# Mutating a minibinder against L-2-amino-thiazoline-4-carboxylic acid hydrolase

The target was L-2-amino-thiazoline-4-carboxylic acid hydrolase from Lachnospiraceae, possibly just one domain of it, and the binder was an 84-residue miniprotein.

Target sequence: MSEERMGNERETQINRNAIGHRAAWMGLIYEEAVKAGMDIEDVMRKAIAKRGEKDGEKFRARCEDTSDLSSFREVFLDDLGMSTFDMEVDECTADDLKIQFHYCPLLAAWKDLGMDDGQCAKLCDIAMDGDRNIASAMGLKFDLNGAIAEGCATCRLHFHK

Starting design: GKSPEKEIMKEDMKFFLEAAKEVAKEQGMDDEVLDDLDSLYDFFLSAIDDDDDDDDDYYYLYGLFMAFFLKLIRALAALQKKKQ

Computed backbone of the complex, before any changes:
């Protein structure tokens, strides 16, 4: 295995650990709020929406042509992000960007906490409000056509006009 | 520069606090509570900006913020029950 490939695997694992740490705190807060009988979902979705909006504004500012999803792909997907989620791009045209995630470090963290399938599915959907708001900032629609947390083989993300 | 993870954690603490303030305001919490939330955020932001050297300190500080955030959320839940 080359030194470059081993370095990339280390960077991927560091990033997976960082994402997993933040996701674990989301899971712990969710569990404690449910025990307290509180609907924490609204607060979590609002916070994640603010993250997605900020990120989406950054991506939009970097796009050379915001009417072309190939331009969006160039700013939205980098090598580290793609290796972190083990991404596969199924389609990228001016009108459509379809991505599969083969691994989710957030889900891995929630499973490590012992959270059940229903809680994991809920947290996954809440976390996708980040991507929904990235799409909104870009003037795009977003569909989540399947998620690992819901029992699918991959997460299937579709950004489109 | 600061590490990307440090900036993400700082920004996310801000977003969680702002979201909690929005929900608290919608549920009629008074301005004194909202001012206390701002003071808590300012404390954590100042602590983060004063730390020059250790990303592990950031993970610890993030955990402390989230623990305080949970206590605040429990207080909001108690207020919601009183209104019903």

All structures and binding changes here were computed, not measured, with each variant judged by a score for its predicted interface.

The starting design lay against a mostly helical site. Binder helix 1 ran along the target's stretch from Val43 to Lys54, pairing acidic side chains with its lysines and arginine. Helix 3 covered a more hydrophobic patch around the target's Trp25, Ile29, Met38 and Ile40. Each candidate was made from the working design, the best so far, and replaced it only by ranking better.

## E5W + D12Q + F15D

This candidate ranked far worse, and its placement became uncertain. Binder Glu5 and Asp12 had formed salt bridges with target Arg22 and Arg51, while binder Phe15 had lain across target Ala47, Lys50, Arg51 and Lys54. Two charges and a broad nonpolar surface went at once.

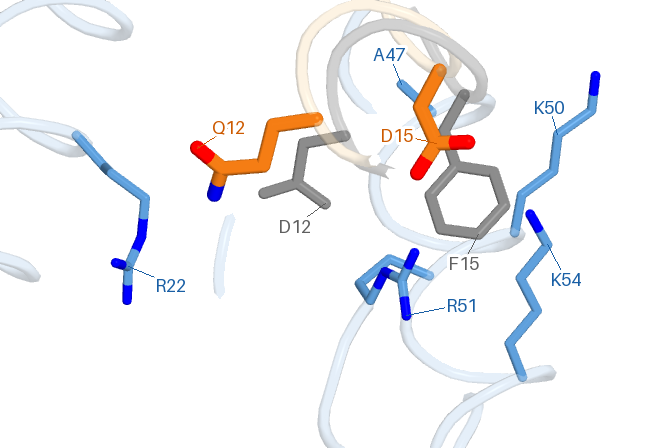
F15D and D12Q near target Arg22, Ala47, Lys50, Arg51 and Lys54, with old side chains gray, new ones orange and target residues blue. Only one of the repeated predictions is pictured each time, with dashes for its possible hydrogen bonds; the text counts only contacts that most of the models share.

## D12N + M66G

The pair was predicted to bind far worse. Neutral Asn12 kept a hydrogen bond to target Arg51 in place of the salt bridge. Binder Met66 had rested against target Trp25 and Ile29, whereas glycine only grazed Trp25.

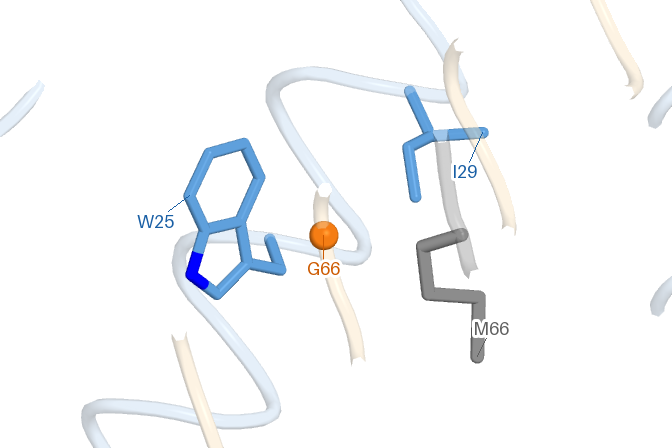
M66G beside target Trp25 and Ile29.

## I8E + M66G

By the score, this combination was far inferior. Binder Glu8 stayed against target Arg22 and exchanged isoleucine's backbone hydrogen bond with Arg51 for a salt bridge. However, Gly66 again offered little contact, and binder Glu11 lost target Lys54 and sat near the like-charged Asp55.

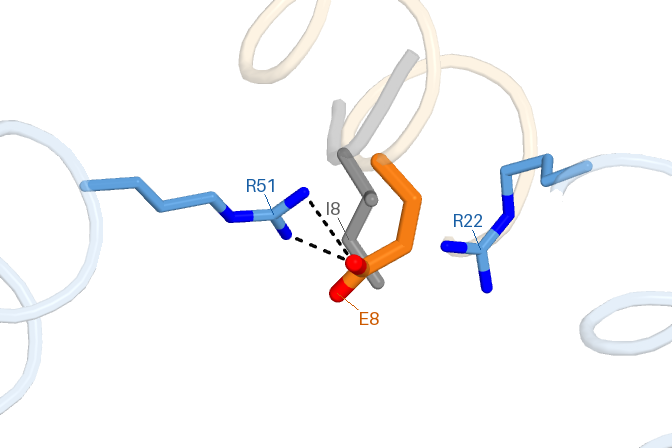
I8E beside target Arg22 and Arg51.

## A67K + I73V

These mutations ranked far worse. Binder Lys67 reached target Trp25, where alanine had made no lasting contact. Ile73 had touched target Met38, Ile40 and Val43, but the shorter valine retained only Met38.

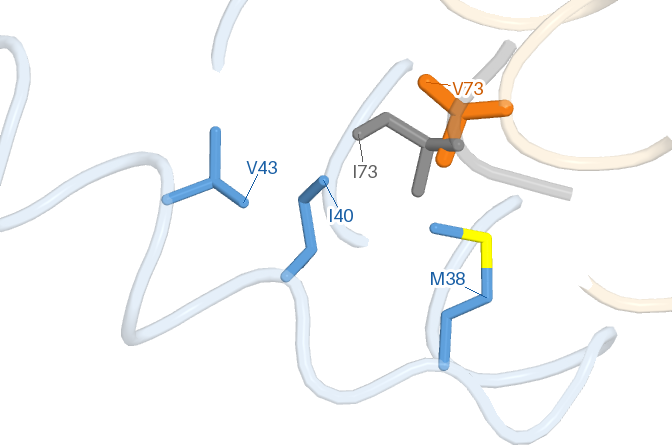
I73V with target Met38, Ile40 and Val43.

## E11W + V23A + E26V

Predicted binding was far worse, with no reliable pose. Tryptophan could not replace binder Glu11's salt bridges to target Arg51 and Lys54, and alanine shortened a side chain that had met target Val43 and Lys46. Any relief from removing binder Glu26, near target Asp42, did not compensate.

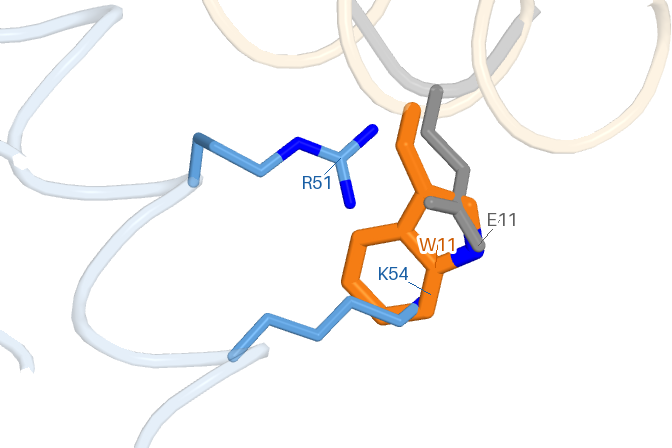
E11W overlaid on the earlier pose, with target Arg51 and Lys54.

## E5P + E11R + A19Y + L70Y

The candidate was far inferior by the score and could not be placed with confidence. Binder Glu5 and Glu11 gave up acids that had paired with basic target residues. Tyrosines replaced Leu70, beside target Glu32, and the small Ala19, where a ring probably crowded target Val43, Lys46 and Ala47.

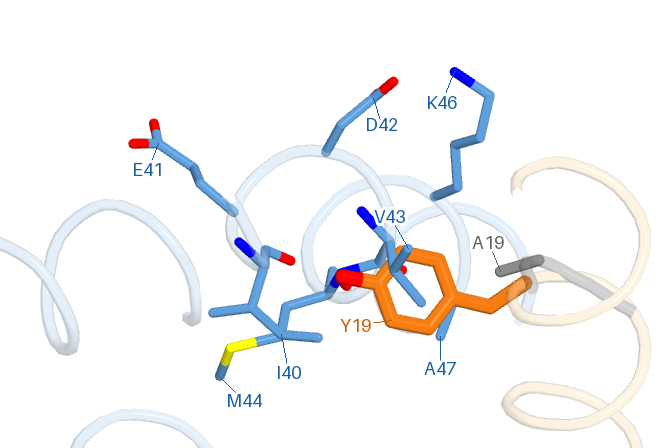
A19Y overlaid on the earlier pose, with target Ile40 through Met44, Lys46 and Ala47.

## E5Q + E18F + M66I + A77F

This set ranked far worse, leaving the binding mode unresolved. It removed binder acids beside target Arg22 and Lys50, put a branched side chain where Met66 had met target Trp25, and enlarged Ala77 next to target Met38. The added hydrophobic bulk may not have fitted.

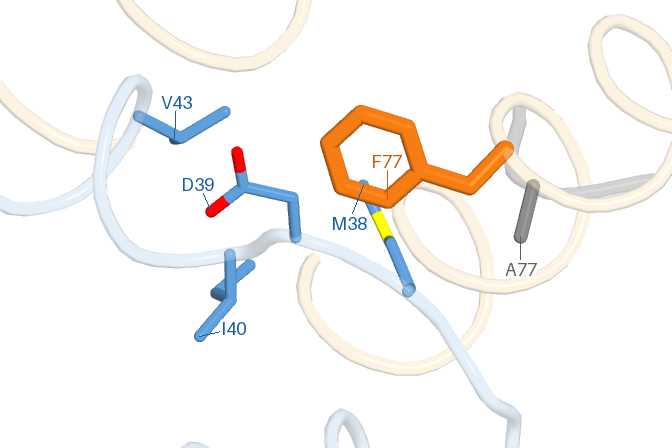
A77F overlaid on the earlier pose, with target Met38, Asp39, Ile40 and Val43.

## E22Y + E26K + L76H

The trio was predicted to bind far worse, without a dependable pose. Binder Glu22 lost the charge that had paired with target Lys50. Lys26 might have suited target Asp42, but target Lys46 was also nearby. Binder Leu76 had only brushed target Met38.

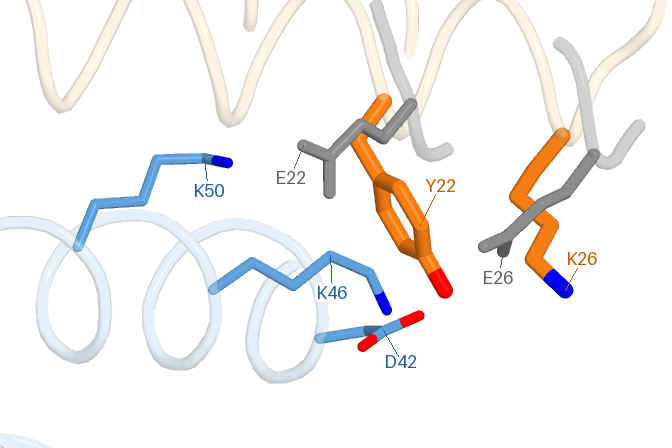
E22Y and E26K overlaid on the earlier pose, with target Asp42, Lys46 and Lys50.

## E7P + L70V + I73V

The score put this candidate far below the working design, and its pose was uncertain. Both valines shortened binder side chains facing the target, at Glu32 and around Ile40. Binder Glu7 had no consistent contact, but proline may have disrupted helix 1.

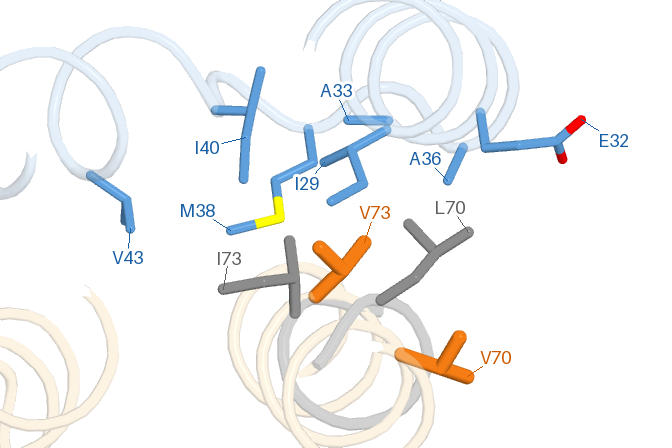
I73V and L70V overlaid on the earlier pose, with target Ile29, Glu32, Ala33, Ala36, Met38, Ile40 and Val43.

## F15Y + F16D + E26K

This candidate ranked far worse and found no convincing placement. Binder Phe15 gained just a hydroxyl, but Phe16, which had leaned on target Ala47, became an acid. Burying that charge was a plausible cost, though the charge reversal beside target Asp42 could also have contributed.

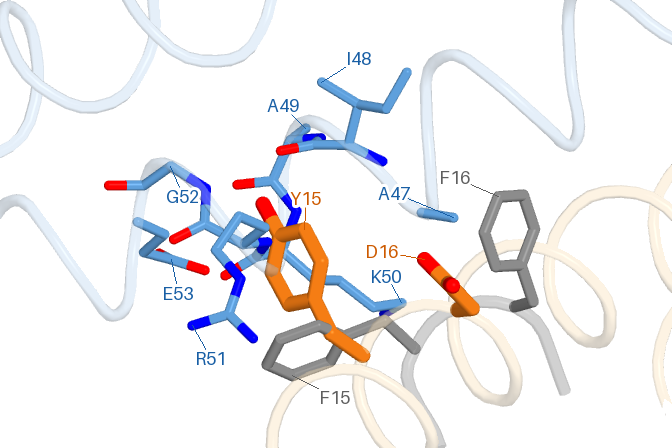
F15Y and F16D overlaid on the earlier pose, with target Ala47 through Glu53.

## E18V + E22L + G63Q + I73V

Modelled binding was far worse, and the pose was unreliable. Nonpolar residues replaced both binder acids beside target Lys50. Glutamine added bulk where binder Gly63 had skimmed target Trp25, while Val73 trimmed the side chain facing target Ile40.

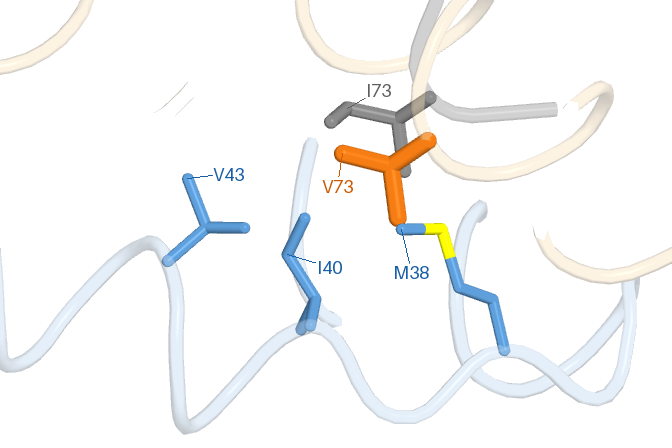
I73V overlaid on the earlier pose, with target Met38, Ile40 and Val43.

## E11R + D12N + F15D + A19R

These four were far inferior by the score, with no trustworthy complex. Two binder acids paired with target Arg51 disappeared, along with the Phe15 ring. The new arginines faced an already positive target helix, making repulsion likely.

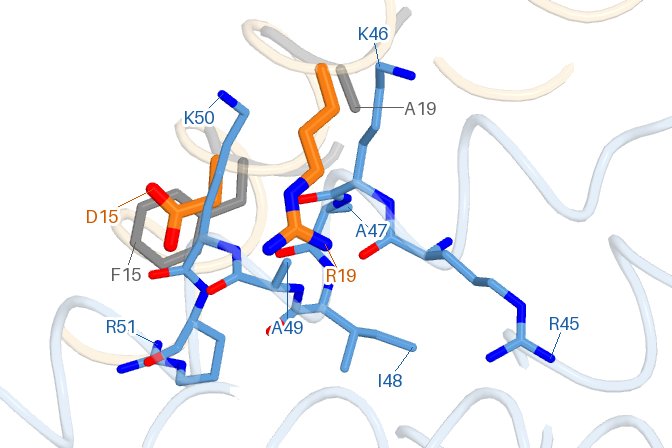
F15D and A19R overlaid on the earlier pose, with target Arg45 through Arg51.

## Q27K + D51V

This pair ranked better and became the working design. Neither binder position, one in helix 1 and one in a loop, held a contact with the target before or after, so direct contacts did not explain the gain. In this design, binder Phe69 met target Ile29 instead of Val43, and Ile73 met Ala33, Met38 and Ile40.

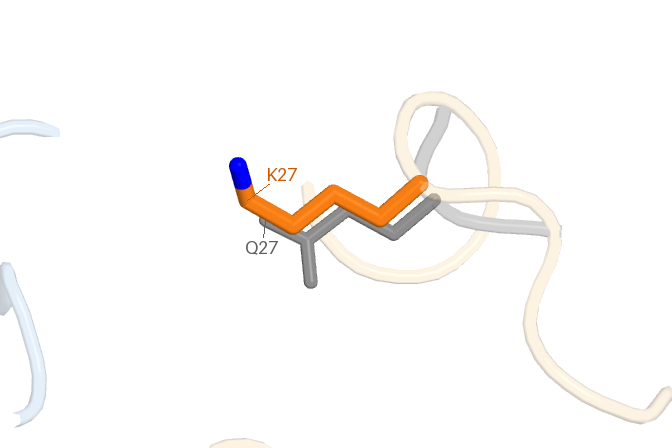
Q27K, with no target residue close enough to draw.

## D12N + I73V

The candidate was predicted to bind worse. Binder Asn12 again reduced the salt bridge with target Arg51 to a hydrogen bond, and binder Ile8 lost its backbone hydrogen bond to that arginine. Val73 kept target Met38 and Ile40 but not Ala33.

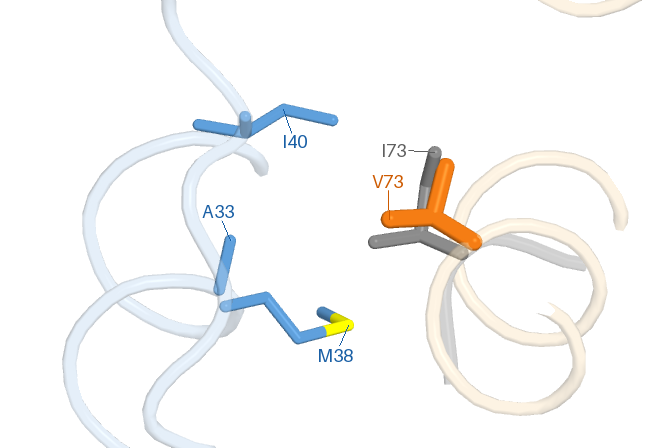
I73V with target Ala33, Met38 and Ile40.

## F15D + G63A

These mutations ranked far worse, and the placement was doubtful. Alanine added a methyl group near target Trp25. Aspartate, although opposite in charge to target Lys50, Arg51 and Lys54, probably could not replace the binder ring that had covered their hydrocarbon stems.

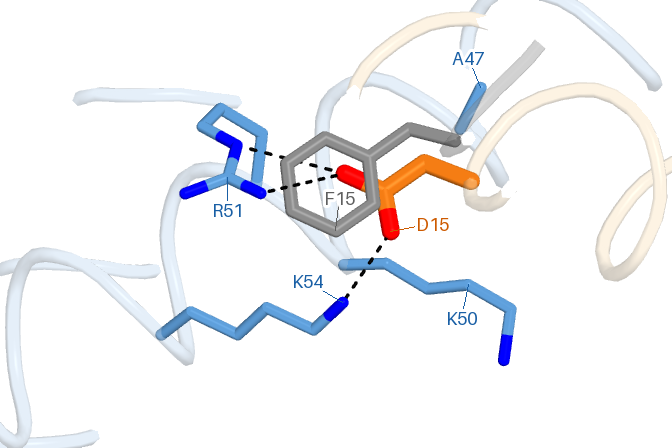
F15D with target Ala47, Lys50, Arg51 and Lys54.

## K2A + F69Q + I73V

This candidate ranked about the same and was not kept. Binder position 2 stayed off the interface, Gln69 preserved the contact with target Ile29, and Val73 let go of target Met38. Binder Tyr58 gained a hydrogen bond to target Arg22 as Glu5 and Ile8 lost hold of it, possibly an even trade.

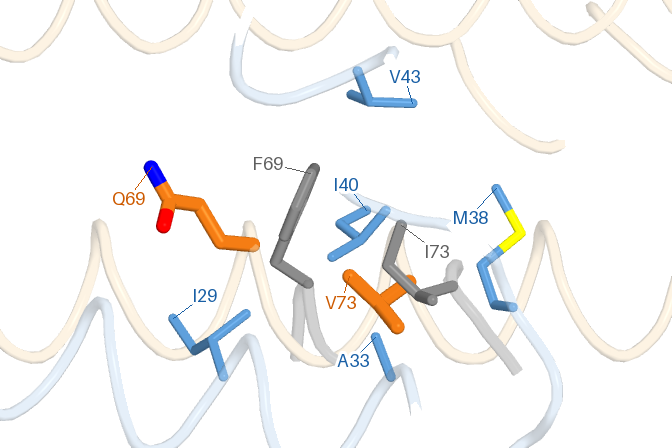
I73V and F69Q with target Ile29, Ala33, Met38, Ile40 and Val43.

## I8E + M66G + F69Q

By the score, this trio was superior, and it was carried forward. Binder Glu8 left target Arg22 and formed a salt bridge with Arg51, despite lying near target Asp55. Gly66 scarcely reached target Trp25 and Ile29, but Gln69 stayed against Ile29. Binder Tyr58 hydrogen-bonded to target Arg22, and Phe16 reached target Val43.

I8E + M66G had ranked far worse earlier, so its effect apparently depended on context: F69Q, the inherited Q27K + D51V, or both.

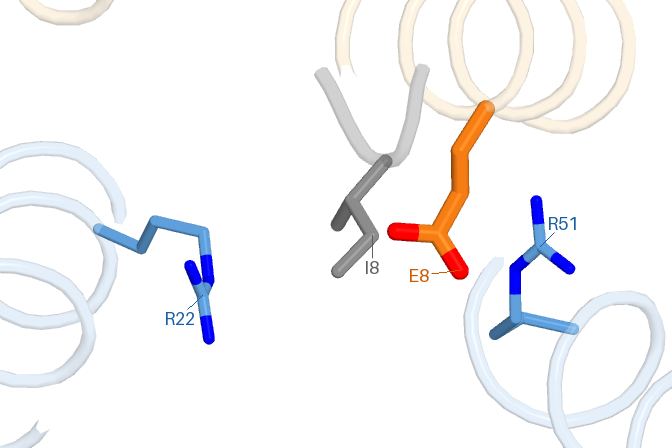
I8E with target Arg22 and Arg51.

## K25E + Y41F + L72V + I73V

The set was predicted to bind better and became the working design. Binder positions 25, 41 and 72 made no persistent target contact in either form. Val73 held target Ala33 and Ile40 but released Met38. Binder Gln80 gained a hydrogen bond to the backbone of target Gly37, while Glu8 lost its backbone hydrogen bond with Arg51. No single mutation could be credited.

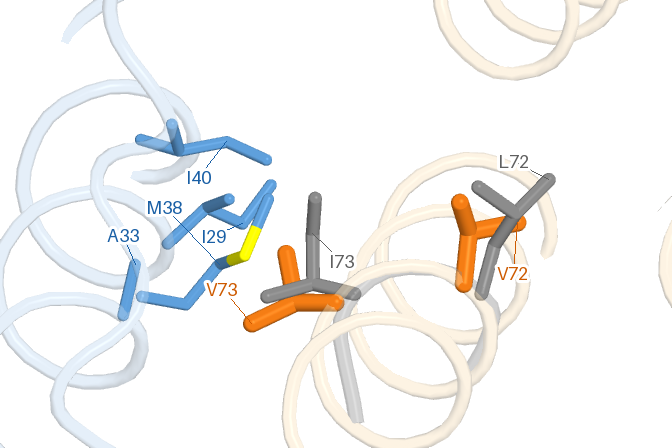
I73V and L72V with target Ile29, Ala33, Met38 and Ile40.

## The final design

The best design overall carried I8E + K25E + Q27K + Y41F + D51V + M66G + F69Q + L72V + I73V. It ranked far better than the start, and its predicted interface was confident.

Final sequence: GKSPEKEEMKEDMKFFLEAAKEVAEEKGMDDEVLDDLDSLFDFFLSAIDDVDDDDDDYYYLYGLFGAFQLKVVRALAALQKKKQ

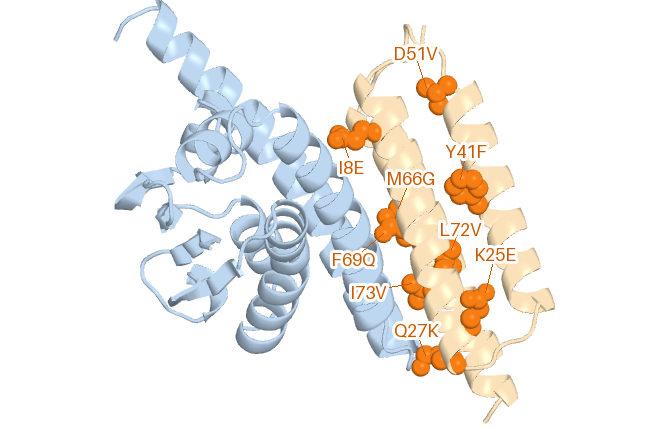
The final complex, with the target pale blue, the binder pale orange and side chains that differ from the start as orange spheres.

## What this target wants

The predictions favored an acidic helix 1 with a nonpolar center. Binder Glu11, Asp12, Glu22 and Glu26 formed salt bridges along target Lys46, Lys50, Arg51 and Lys54. Among them, binder Phe15 and Phe16 supplied broad rings, and Ala19 and Val23 fitted compactly near target Val43.

On helix 3, the favored design set binder Tyr58, Tyr59 and Tyr62 against the target's His21, Arg22 and Trp25 region, and paired Arg74 with target Glu32. Binder Leu70, Val73 and Leu76 covered target Ile29, Ala33, Met38 and Ile40. Glycine at binder position 66, glutamine at 69 and valine at 73 were accepted in some combinations.

Since mutations always came in groups, the warnings are inferences. The predictions argued against removing the binder's acids at 11, 12 and 22, replacing its phenylalanines at 15 and 16 with aspartate, or putting bulky residues at 19.